The target is an OmpW/AlkL family protein from Pluralibacter gergoviae: MQINIKRVTSLLLISMTAVLINKPAVGAENFSDNNRWWVRAGPAFIAFDEGVRMSVTGHHVPGAGLKVKNNLALLSEFGYRLTPAWSLGLTVGVPPTTSLHSRGSIAQAGRVGKVTYAPAALTLQYQFNQLGDFHPYLGAGPAFMRVFNTHDDAVKSLHVKNAWGAVMQAGAEYQLTERFGVFLDVKKLILRTDASGYMNGARTHARVRLDPLVVQTGIALHF
The binder is a 65-residue minibinder, and the starting design was: NGMSKSDIILVAHLRFEAKFLRVAVDYYEDDDDDDDPDDKQMVKTTRAAADFYDDLADAIEDAGN

Here is the predicted structure of the unmutated complex.
Amino acid sequence: MQINIKRVTSLLLISMTAVLINKPAVGAENFSDNNRWWVRAGPAFIAFDEGVRMSVTGHHVPGAGLKVKNNLALLSEFGYRLTPAWSLGLTVGVPPTTSLHSRGSIAQAGRVGKVTYAPAALTLQYQFNQLGDFHPYLGAGPAFMRVFNTHDDAVKSLHVKNAWGAVMQAGAEYQLTERFGVFLDVKKLILRTDASGYMNGARTHARVRLDPLVVQTGIALHF
Amino acid sequence: NGMSKSDIILVAHLRFEAKFLRVAVDYYEDDDDDDDPDDKQMVKTTRAAADFYDDLADAIEDAGN
Repeated sequence: MQINIKRVTSLLLISMTAVLINKPAVGAENFSDNNRWWVRAGPAFIAFDEGVRMSVTGHHVPGAGLKVKNNLALLSEFGYRLTPAWSLGLTVGVPPTTSLHSRGSIAQAGRVGKVTYAPAALTLQYQFNQLGDFHPYLGAGPAFMRVFNTHDDAVKSLHVKNAWGAVMQAGAEYQLTERFGVFLDVKKLILRTDASGYMNGARTHARVRLDPLVVQTGIALHF
Repeated sequence: NGMSKSDIILVAHLRFEAKFLRVAVDYYEDDDDDDDPDDKQMVKTTRAAADFYDDLADAIEDAGN
């Protein structure tokens, strides 16, 4: 499957144009020691970079592939400013549901099932405060995916393990008032999991690479 | 003039959010391998949200004129 580079380029160009239009004022970036808590919330697009290593009855299945359908989610990040530049942030969201589809040598199986999951990420963030009301930031930390529910299709008794991993975060917040701003946020996660169940009565196991890219935009509140 | 600097930036952001959702949902549709009703409802809801953001931006501009 080929990613549509023209659409990604359009999102990047729109972001760069908004930055240029909203050029920050020099010398107007004092933060209050009040308003240490903050929240960022808005819609996110989740694109998976999936891979799979599959076995049936303990035997490797050559050429097996898995597609994890990209999806849209509503995410929130709750944070606390430790200093004017450093924050901790915890990202959670309304659990989206995604479809798993067989690919490669097992493509004839069709849809494997559906998974309802919630990502979580805890990041330590550094915010650059030298650009007026424009506050780019970088962050990193651990990531976790909790599986809430599965729906069986081609794989019966589908079980998907919770996953641990890491996240790298980059974004920017533009402060419109002392308490209110807007943001664009990109997270790249490294997440792996295991899935198991039965396909045509045979015990099936898969080691799954997820590694999603999460692009989010929305509003920020400081209080 | 009729709009504050903050209103101008907020309108620009709301227009950006609407475009973001429309581009994202177009990408989501191109990735659709079946006729899942949940996918069709997601597309419909996302486009309605994008229209809502544009409508809100219109309302802010109209209030400033």

Proteins of this family are small β-barrels of the bacterial outer membrane. Every structure and every ranking below was computed, and none was measured, so whether any of these designs really binds is unknown.

The site combined two kinds of surface on the target. One was largely greasy, formed by P43, F45, L72, Y174, L176, V182, V215 and T217. The other was polar and basic, with K69, R111 and K114 close to N70 and N71. The binder had two helices joined by an acidic loop. In the starting model, helix 1 did most of the work. S6, I9 and L10 sat near the target's L176, H13 and E17 hydrogen-bonded to the backbone of G218, F16 and F20 packed on T217, and A24 and Y27 packed on F45. Further along, the binder's Y28 lay over K69, N70 and N71, and D36 in the loop paired with R111 and K114. Helix 2 added D38 and D39, which faced lysines, and M42 and T46, which packed on L72.

Each design below was compared with the running best, meaning the best design so far. Most carried several changes at once, so a result belongs to the whole set unless another design separates its parts.

I9P + E17P altered two helix 1 positions on the target-facing side. The design ranked much lower than the starting design, which stayed the running best. I9 had packed on the target's Y174 and L176, while E17 had packed on T217 and hydrogen-bonded to the G218 backbone. The new model was too uncertain for its contacts to be read. Proline fits poorly inside a helix, so a disturbed helix 1 is a likely reason.

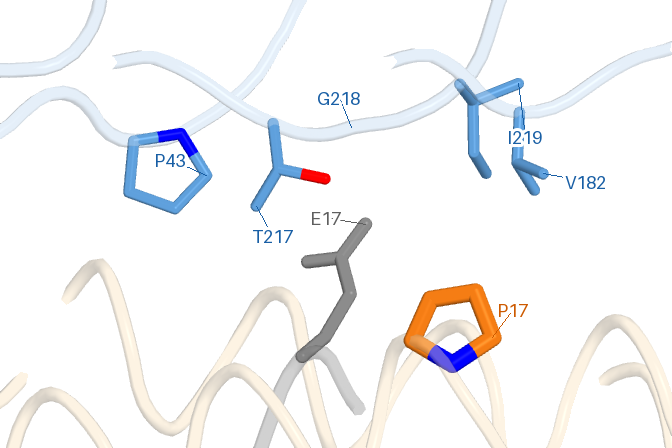
Close-up of E17P near the target's P43, V182, T217 and G218, with the old side chain in gray, the new one in orange and the target's residues in blue. Here and below, any dashes link polar atoms that lie close in one sampled model; only those that persist from model to model count as bonds in the text.

I9Q + A24V + D30S + D36H changed three helix 1 positions and one in the loop. Predicted affinity was much lower, and the running best did not change. Before the changes, I9 packed on the target's Y174 and L176, A24 packed on F45, and D36 formed salt bridges with R111 and K114; D30 had no steady contact. No trustworthy new contacts could be drawn from the model. The set put a polar side chain at a greasy spot and removed an acid that faced two basic residues, and either may have contributed.

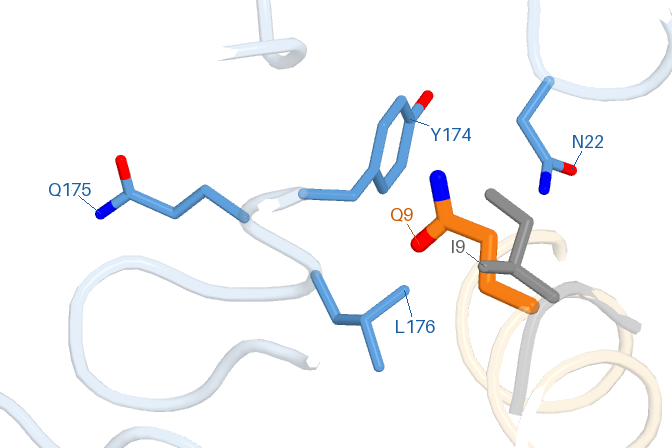
Close-up of I9Q, laid onto the earlier design's pose, near the target's Y174, Q175 and L176.

F16I + D34E paired a helix 1 change with one in the loop. The calculation disfavored it, so the starting design was kept. F16 had packed on the target's T217, and D34 had only grazed R111. The predicted placement was again unreliable. Isoleucine is greasy but smaller than phenylalanine and not aromatic, so lost packing at position 16 is possible, though D34E was never tested apart from it.

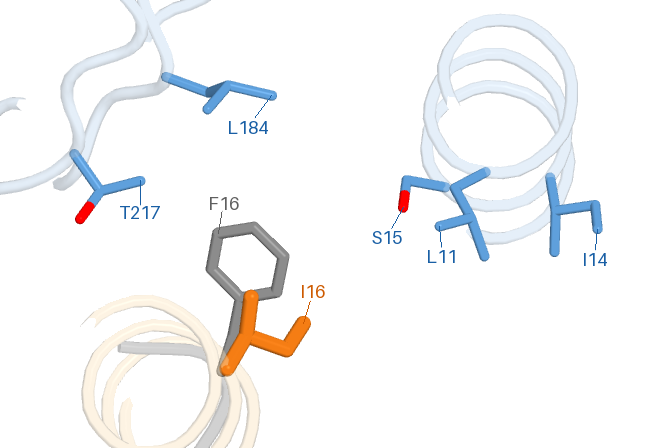
Close-up of F16I near the target's L11, S15, L184 and T217.

L10A + Y28N shortened one helix 1 side chain and replaced an aromatic one with a small polar one. The design ranked lower, and the running best stood. L10 had packed on the target's L176, and Y28 had covered K69, N70 and N71. With no dependable pose for the variant, the likeliest reading is simply that both changes removed greasy bulk from the interface.

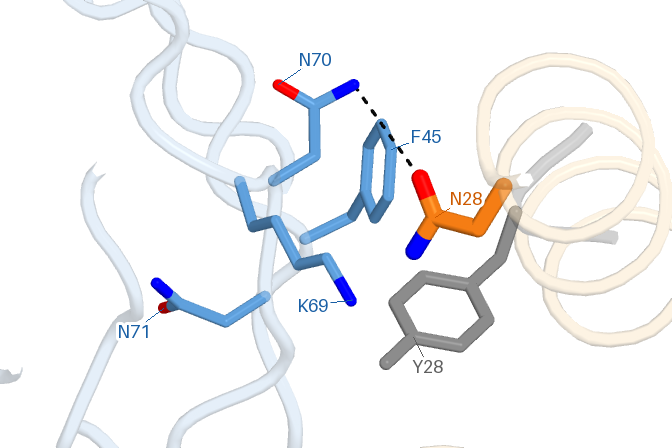
Close-up of Y28N near the target's F45, K69, N70 and N71.

F16Y + E17L changed two neighbors on helix 1. It was strongly disfavored by the calculation and was not carried forward. F16 had packed on the target's T217. E17 had touched the same residue and also hydrogen-bonded to the G218 backbone. The variant's pose was not clear enough to show what replaced these contacts. Leucine cannot make the side-chain hydrogen bond that E17 made, which may be part of the cost.

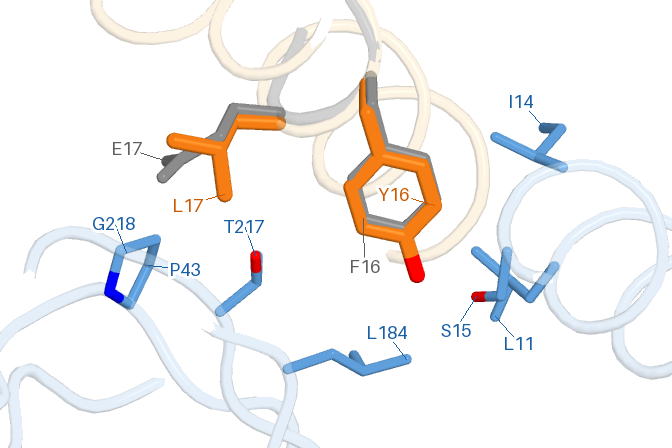
Close-up of F16Y + E17L, laid onto the earlier design's pose, near the target's P43, L184, T217 and G218.

F20L + Y27L swapped two helix 1 aromatics for leucine. Predicted affinity was lower, and the starting design remained the running best. F20 had packed on the target's F45, V215 and T217, and Y27 on F45. Here too the model gave no reliable view of the new contacts. Less aromatic surface against F45 is a plausible reason, but the pair does not show which position mattered.

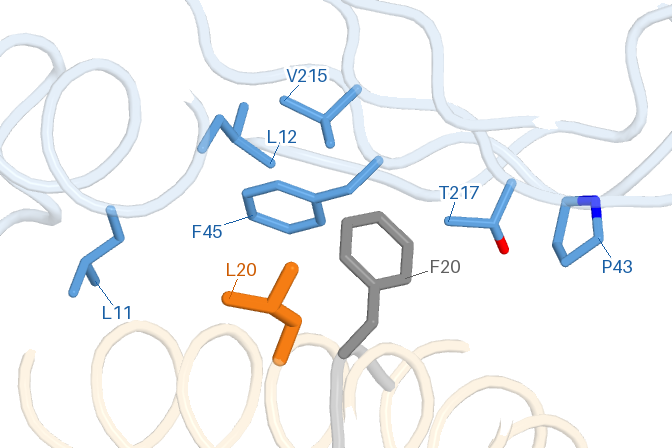
Close-up of F20L near the target's P43, F45, V215 and T217.

D7E + Y27I lengthened an acid near the start of helix 1 and replaced a tyrosine near its end. The design ranked higher and became the new running best, so E7 and I27 were carried forward. Residue 7 had no steady contact before or after. At position 27, isoleucine packed on the target's F45 just as tyrosine had. Elsewhere the binder's V25 came to pack on L72, and D31 hydrogen-bonded to the N70 backbone. A greasy, nonaromatic side chain evidently suited position 27 in this model, although the contacts do not show why it ranked above tyrosine.

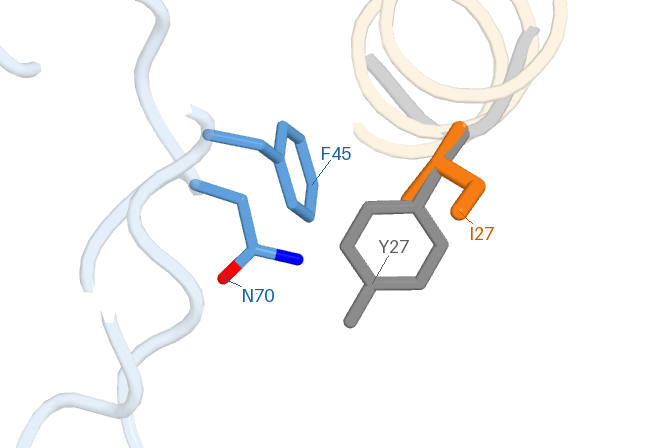
Close-up of Y27I, with the old binder laid onto the new pose, near the target's F45 and N70.

I9Y + Y53G changed one position on each helix. The calculation disfavored the design, and the running best was unchanged. Y9 still packed on the target's Y174 and L176, as I9 had, while Y53 had only brushed P43 and G53 touched nothing steadily. The contacts therefore do not account for the drop. Tyrosine is larger and more polar than isoleucine, which may suit this greasy spot less well.

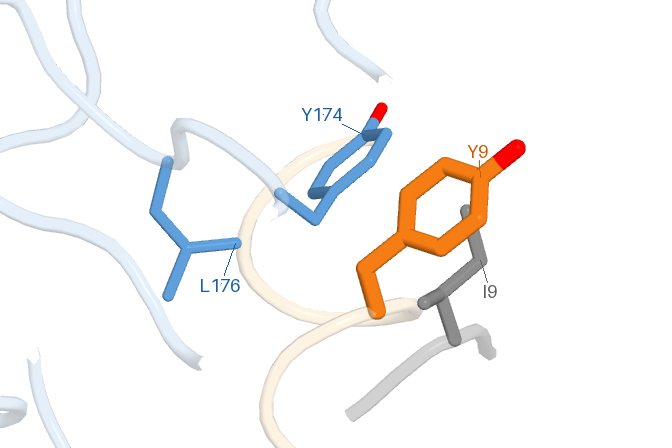
Close-up of I9Y near the target's Y174 and L176.

Y28I + D30A changed two positions near the end of helix 1. Predicted affinity was higher, and I28 and A30 joined the running best. Y28 had packed on the target's K69, N71 and L72, with its backbone hydrogen-bonded to K69. I28 packed on F45, N71 and L72 instead. Residue 30 had no steady contact either way. The contacts of V25 with L72 and of D31 with N70 were lost, so the gain was not a matter of simply adding contacts. Isoleucine's greasy side chain matches F45 and L72, which is a reasonable explanation.

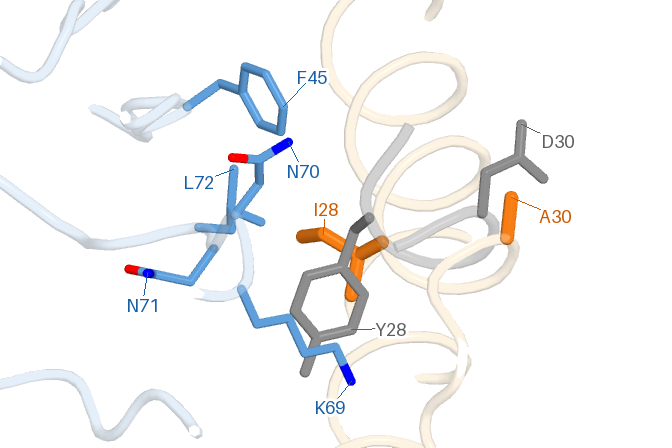
Close-up of Y28I + D30A near the target's F45, K69, N70, N71 and L72.

I9V + T46S + Y53W + L56K changed one helix 1 position and three on helix 2. The design was neither favored nor disfavored by the calculation, so the running best was kept. V9 held the packing on the target's Y174 and L176. S46 grazed L72 much as T46 had. The binder's Y53 and L56 had packed on the target's M16 and L20, and both contacts disappeared as the pose shifted. Valine is close to isoleucine in size and greasiness, which fits the even result.

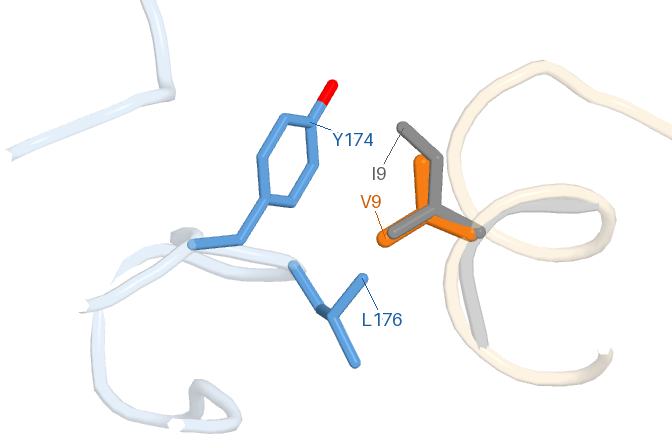
Close-up of I9V near the target's Y174 and L176.

D34L + F52L changed a loop acid and a helix 2 aromatic. Predicted affinity was essentially unchanged, and neither change was carried forward. D34 had formed a salt bridge with the target's R111, whereas L34 packed on K69. F52 had packed on L13, and L52 had no steady contact. The pose also shifted, bringing the binder's F16, V23 and I27 against the target's S15, L11 and V8. These new contacts may have offset the lost ones.

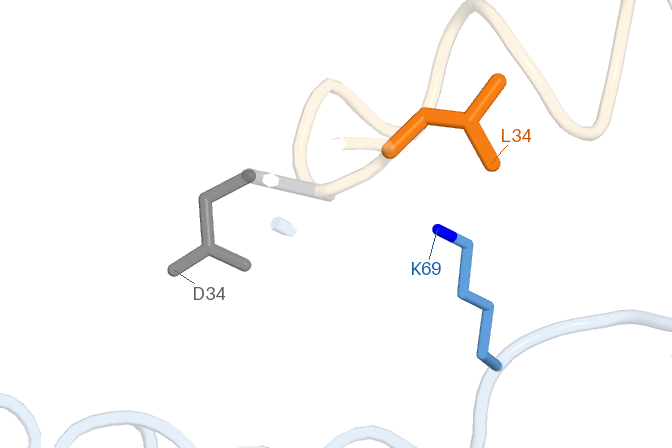
Close-up of D34L, with the old binder laid onto the new pose, near the target's K69.

I28Y + D34N restored the original tyrosine at position 28 and removed the charge from a loop acid. The design ranked lower, and the running best remained. I28 had packed on the target's F45, N71 and L72, while Y28 moved onto K69, N70 and N71. D34's salt bridge with R111 gave way to a hydrogen bond from N34 to K69, and the binder's D39 lost its salt bridge with K69 as the pose moved. Lost greasy contact and lost charge pairing both fit the result, and the design does not separate them.

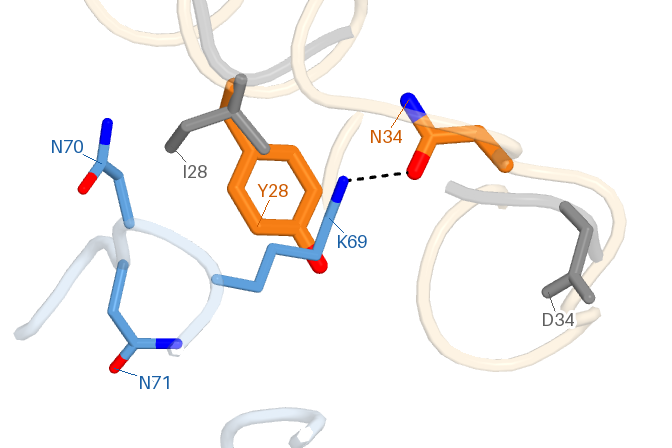
Close-up of I28Y + D34N, with the old binder laid onto the new pose, near the target's K69, N70 and N71.

K5F + M42I placed a phenylalanine early in helix 1 and an isoleucine on helix 2. It came out level with the running best, which was retained. Residue 5 only grazed the target's Y174 in either form. M42 had lightly touched I5 and L72, and I42 packed on I5. The binder's D36 and D38 also gained salt bridges with R111 and K114. These apparent gains did not raise the ranking, and the contacts do not explain why.

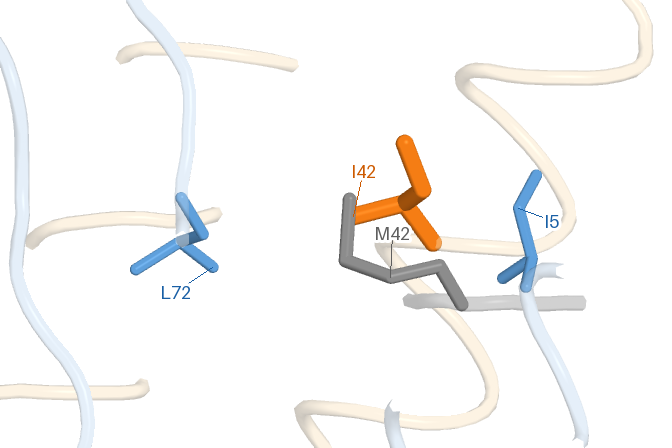
Close-up of M42I near the target's I5 and L72.

I9Y + L10V + D31S + A49L changed three helix 1 positions and one on helix 2. Predicted affinity was much lower, so the running best stood. Y9 kept L176 of the target but lost Y174. L10 had packed on V19 and L176, and V10 held neither steadily. D31 had formed a salt bridge with K67 and packed on K69, and S31 did neither. Residue 49 had no steady contact before or after. Further contacts from the binder's H13, F16 and F20 were lost too. Serine has no charge to offer K67, and valine is smaller than leucine, so several losses probably added up.

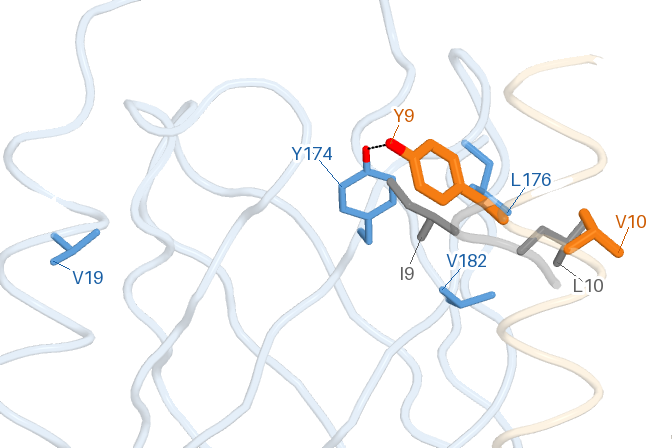
Close-up of I9Y + L10V near the target's V19, Y174, L176 and V182.

E17A + D31K + D36N + D39E changed four acidic positions across helix 1, the loop and helix 2. The calculation strongly disfavored the design, and the running best did not change. E17 had hydrogen-bonded to and packed on the target's T217, which A17 only grazed. D31's salt bridge with K67 vanished, as did D36's with K114. E39, by contrast, kept the salt bridge with K69 that D39 had made. A lysine at position 31 brings positive charge to a positively charged patch, a likely part of the penalty.

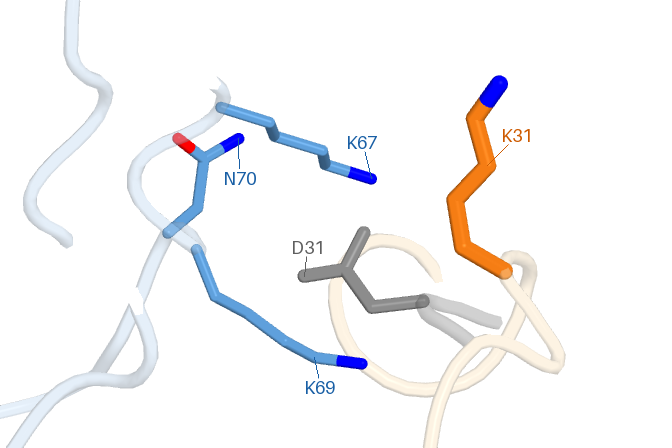
Close-up of D31K near the target's K67, K69 and N70.

S6K + D31E + D39V + T45N changed two positions on helix 1 and two on helix 2. The design ranked higher, and all four changes were carried into the new running best. S6 had only grazed the target's L176. K6 packed on it, formed a salt bridge with D133 and hydrogen-bonded to the Q175 backbone. E31 kept D31's salt bridge with K67 and added hydrogen bonds to N70, while its own backbone hydrogen-bonded to K69. In exchange, D39's salt bridge with K69 and T45's packing on I5 and T9 were lost as the pose shifted. The opposite charges of K6 and D133 offer a sound reason for part of the gain, but the four changes were not tested separately.

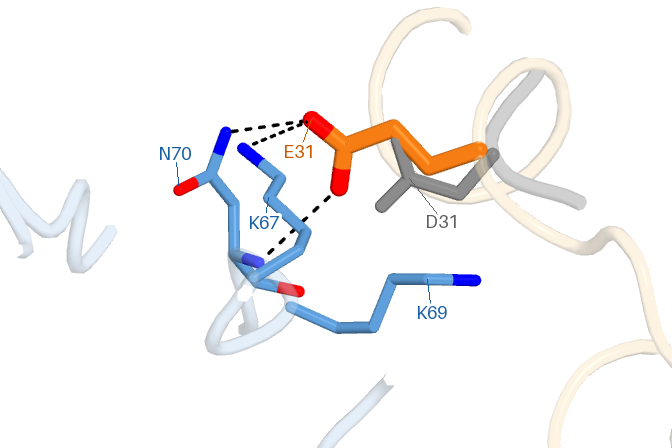
Close-up of D31E near the target's K67, K69 and N70.

I28F + D36Q changed the end of helix 1 and the loop. Predicted affinity was much lower, and the running best was kept. I28 had packed on the target's F45, N70, N71 and L72, whereas F28 packed on K69 alone. D36 had formed salt bridges with R111 and K114, and Q36 only brushed K114. The pose shifted, and the binder's D33 and D34 lost their contacts with R103 and H101. Glutamine carries no charge to pair with the basic residues, which probably contributed.

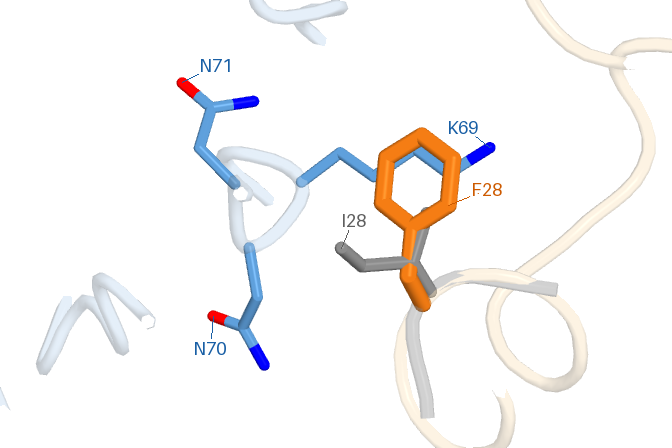
Close-up of I28F, with the old binder laid onto the new pose, near the target's K69, N70 and N71.

The overall best was therefore the design carrying S6K + D7E + Y27I + Y28I + D30A + D31E + D39V + T45N relative to the start. It ranked far higher than the starting design, and its modelled interface was confident: NGMSKKEIILVAHLRFEAKFLRVAVDIIEAEDDDDDPDVKQMVKNTRAAADFYDDLADAIEDAGN

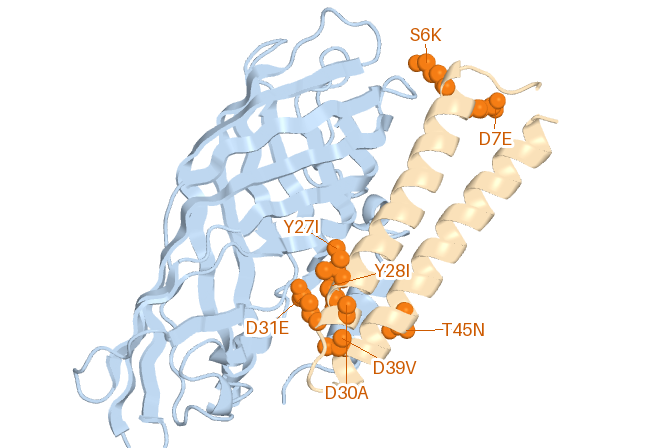
The whole final complex, with the target in pale blue, the binder in pale orange and the side chains that differ from the start as orange spheres.

What did the predictions favor against this target? Along helix 1 they favored a greasy stripe. Position 9 was best served by isoleucine, with valine a tolerated substitute in a mixed set, while designs with tyrosine, glutamine or proline there all ranked lower. Leucine at 10 and phenylalanine at 16 and 20 were never improved upon. Isoleucine did well at 27 and 28, facing the target's F45 and, from 28, L72. Designs with asparagine, tyrosine or phenylalanine at 28 fell behind those with isoleucine.

Polar side chains earned their place where they had a partner. E17 reached T217 and the G218 backbone, and every design that replaced it ranked much lower, though always alongside other changes. K6 found the target's acidic D133. Near the basic patch, an acid was favored at 31, with glutamate in the best design, and at 36, where histidine, asparagine and glutamine all appeared in designs that ranked much lower. Position 34 was less clear: leucine was tolerated in one set, while glutamate and asparagine came in designs that ranked lower.

Helix 2 seemed more forgiving. D39 could give up its salt bridge in a design that still ranked higher, and several other changes there left the ranking level. The predictions advise against proline within helix 1, positive or neutral side chains at 31 and 36, and polar replacements in the greasy stripe. Because the changes came in groups, these are preferences to test one at a time, not settled rules.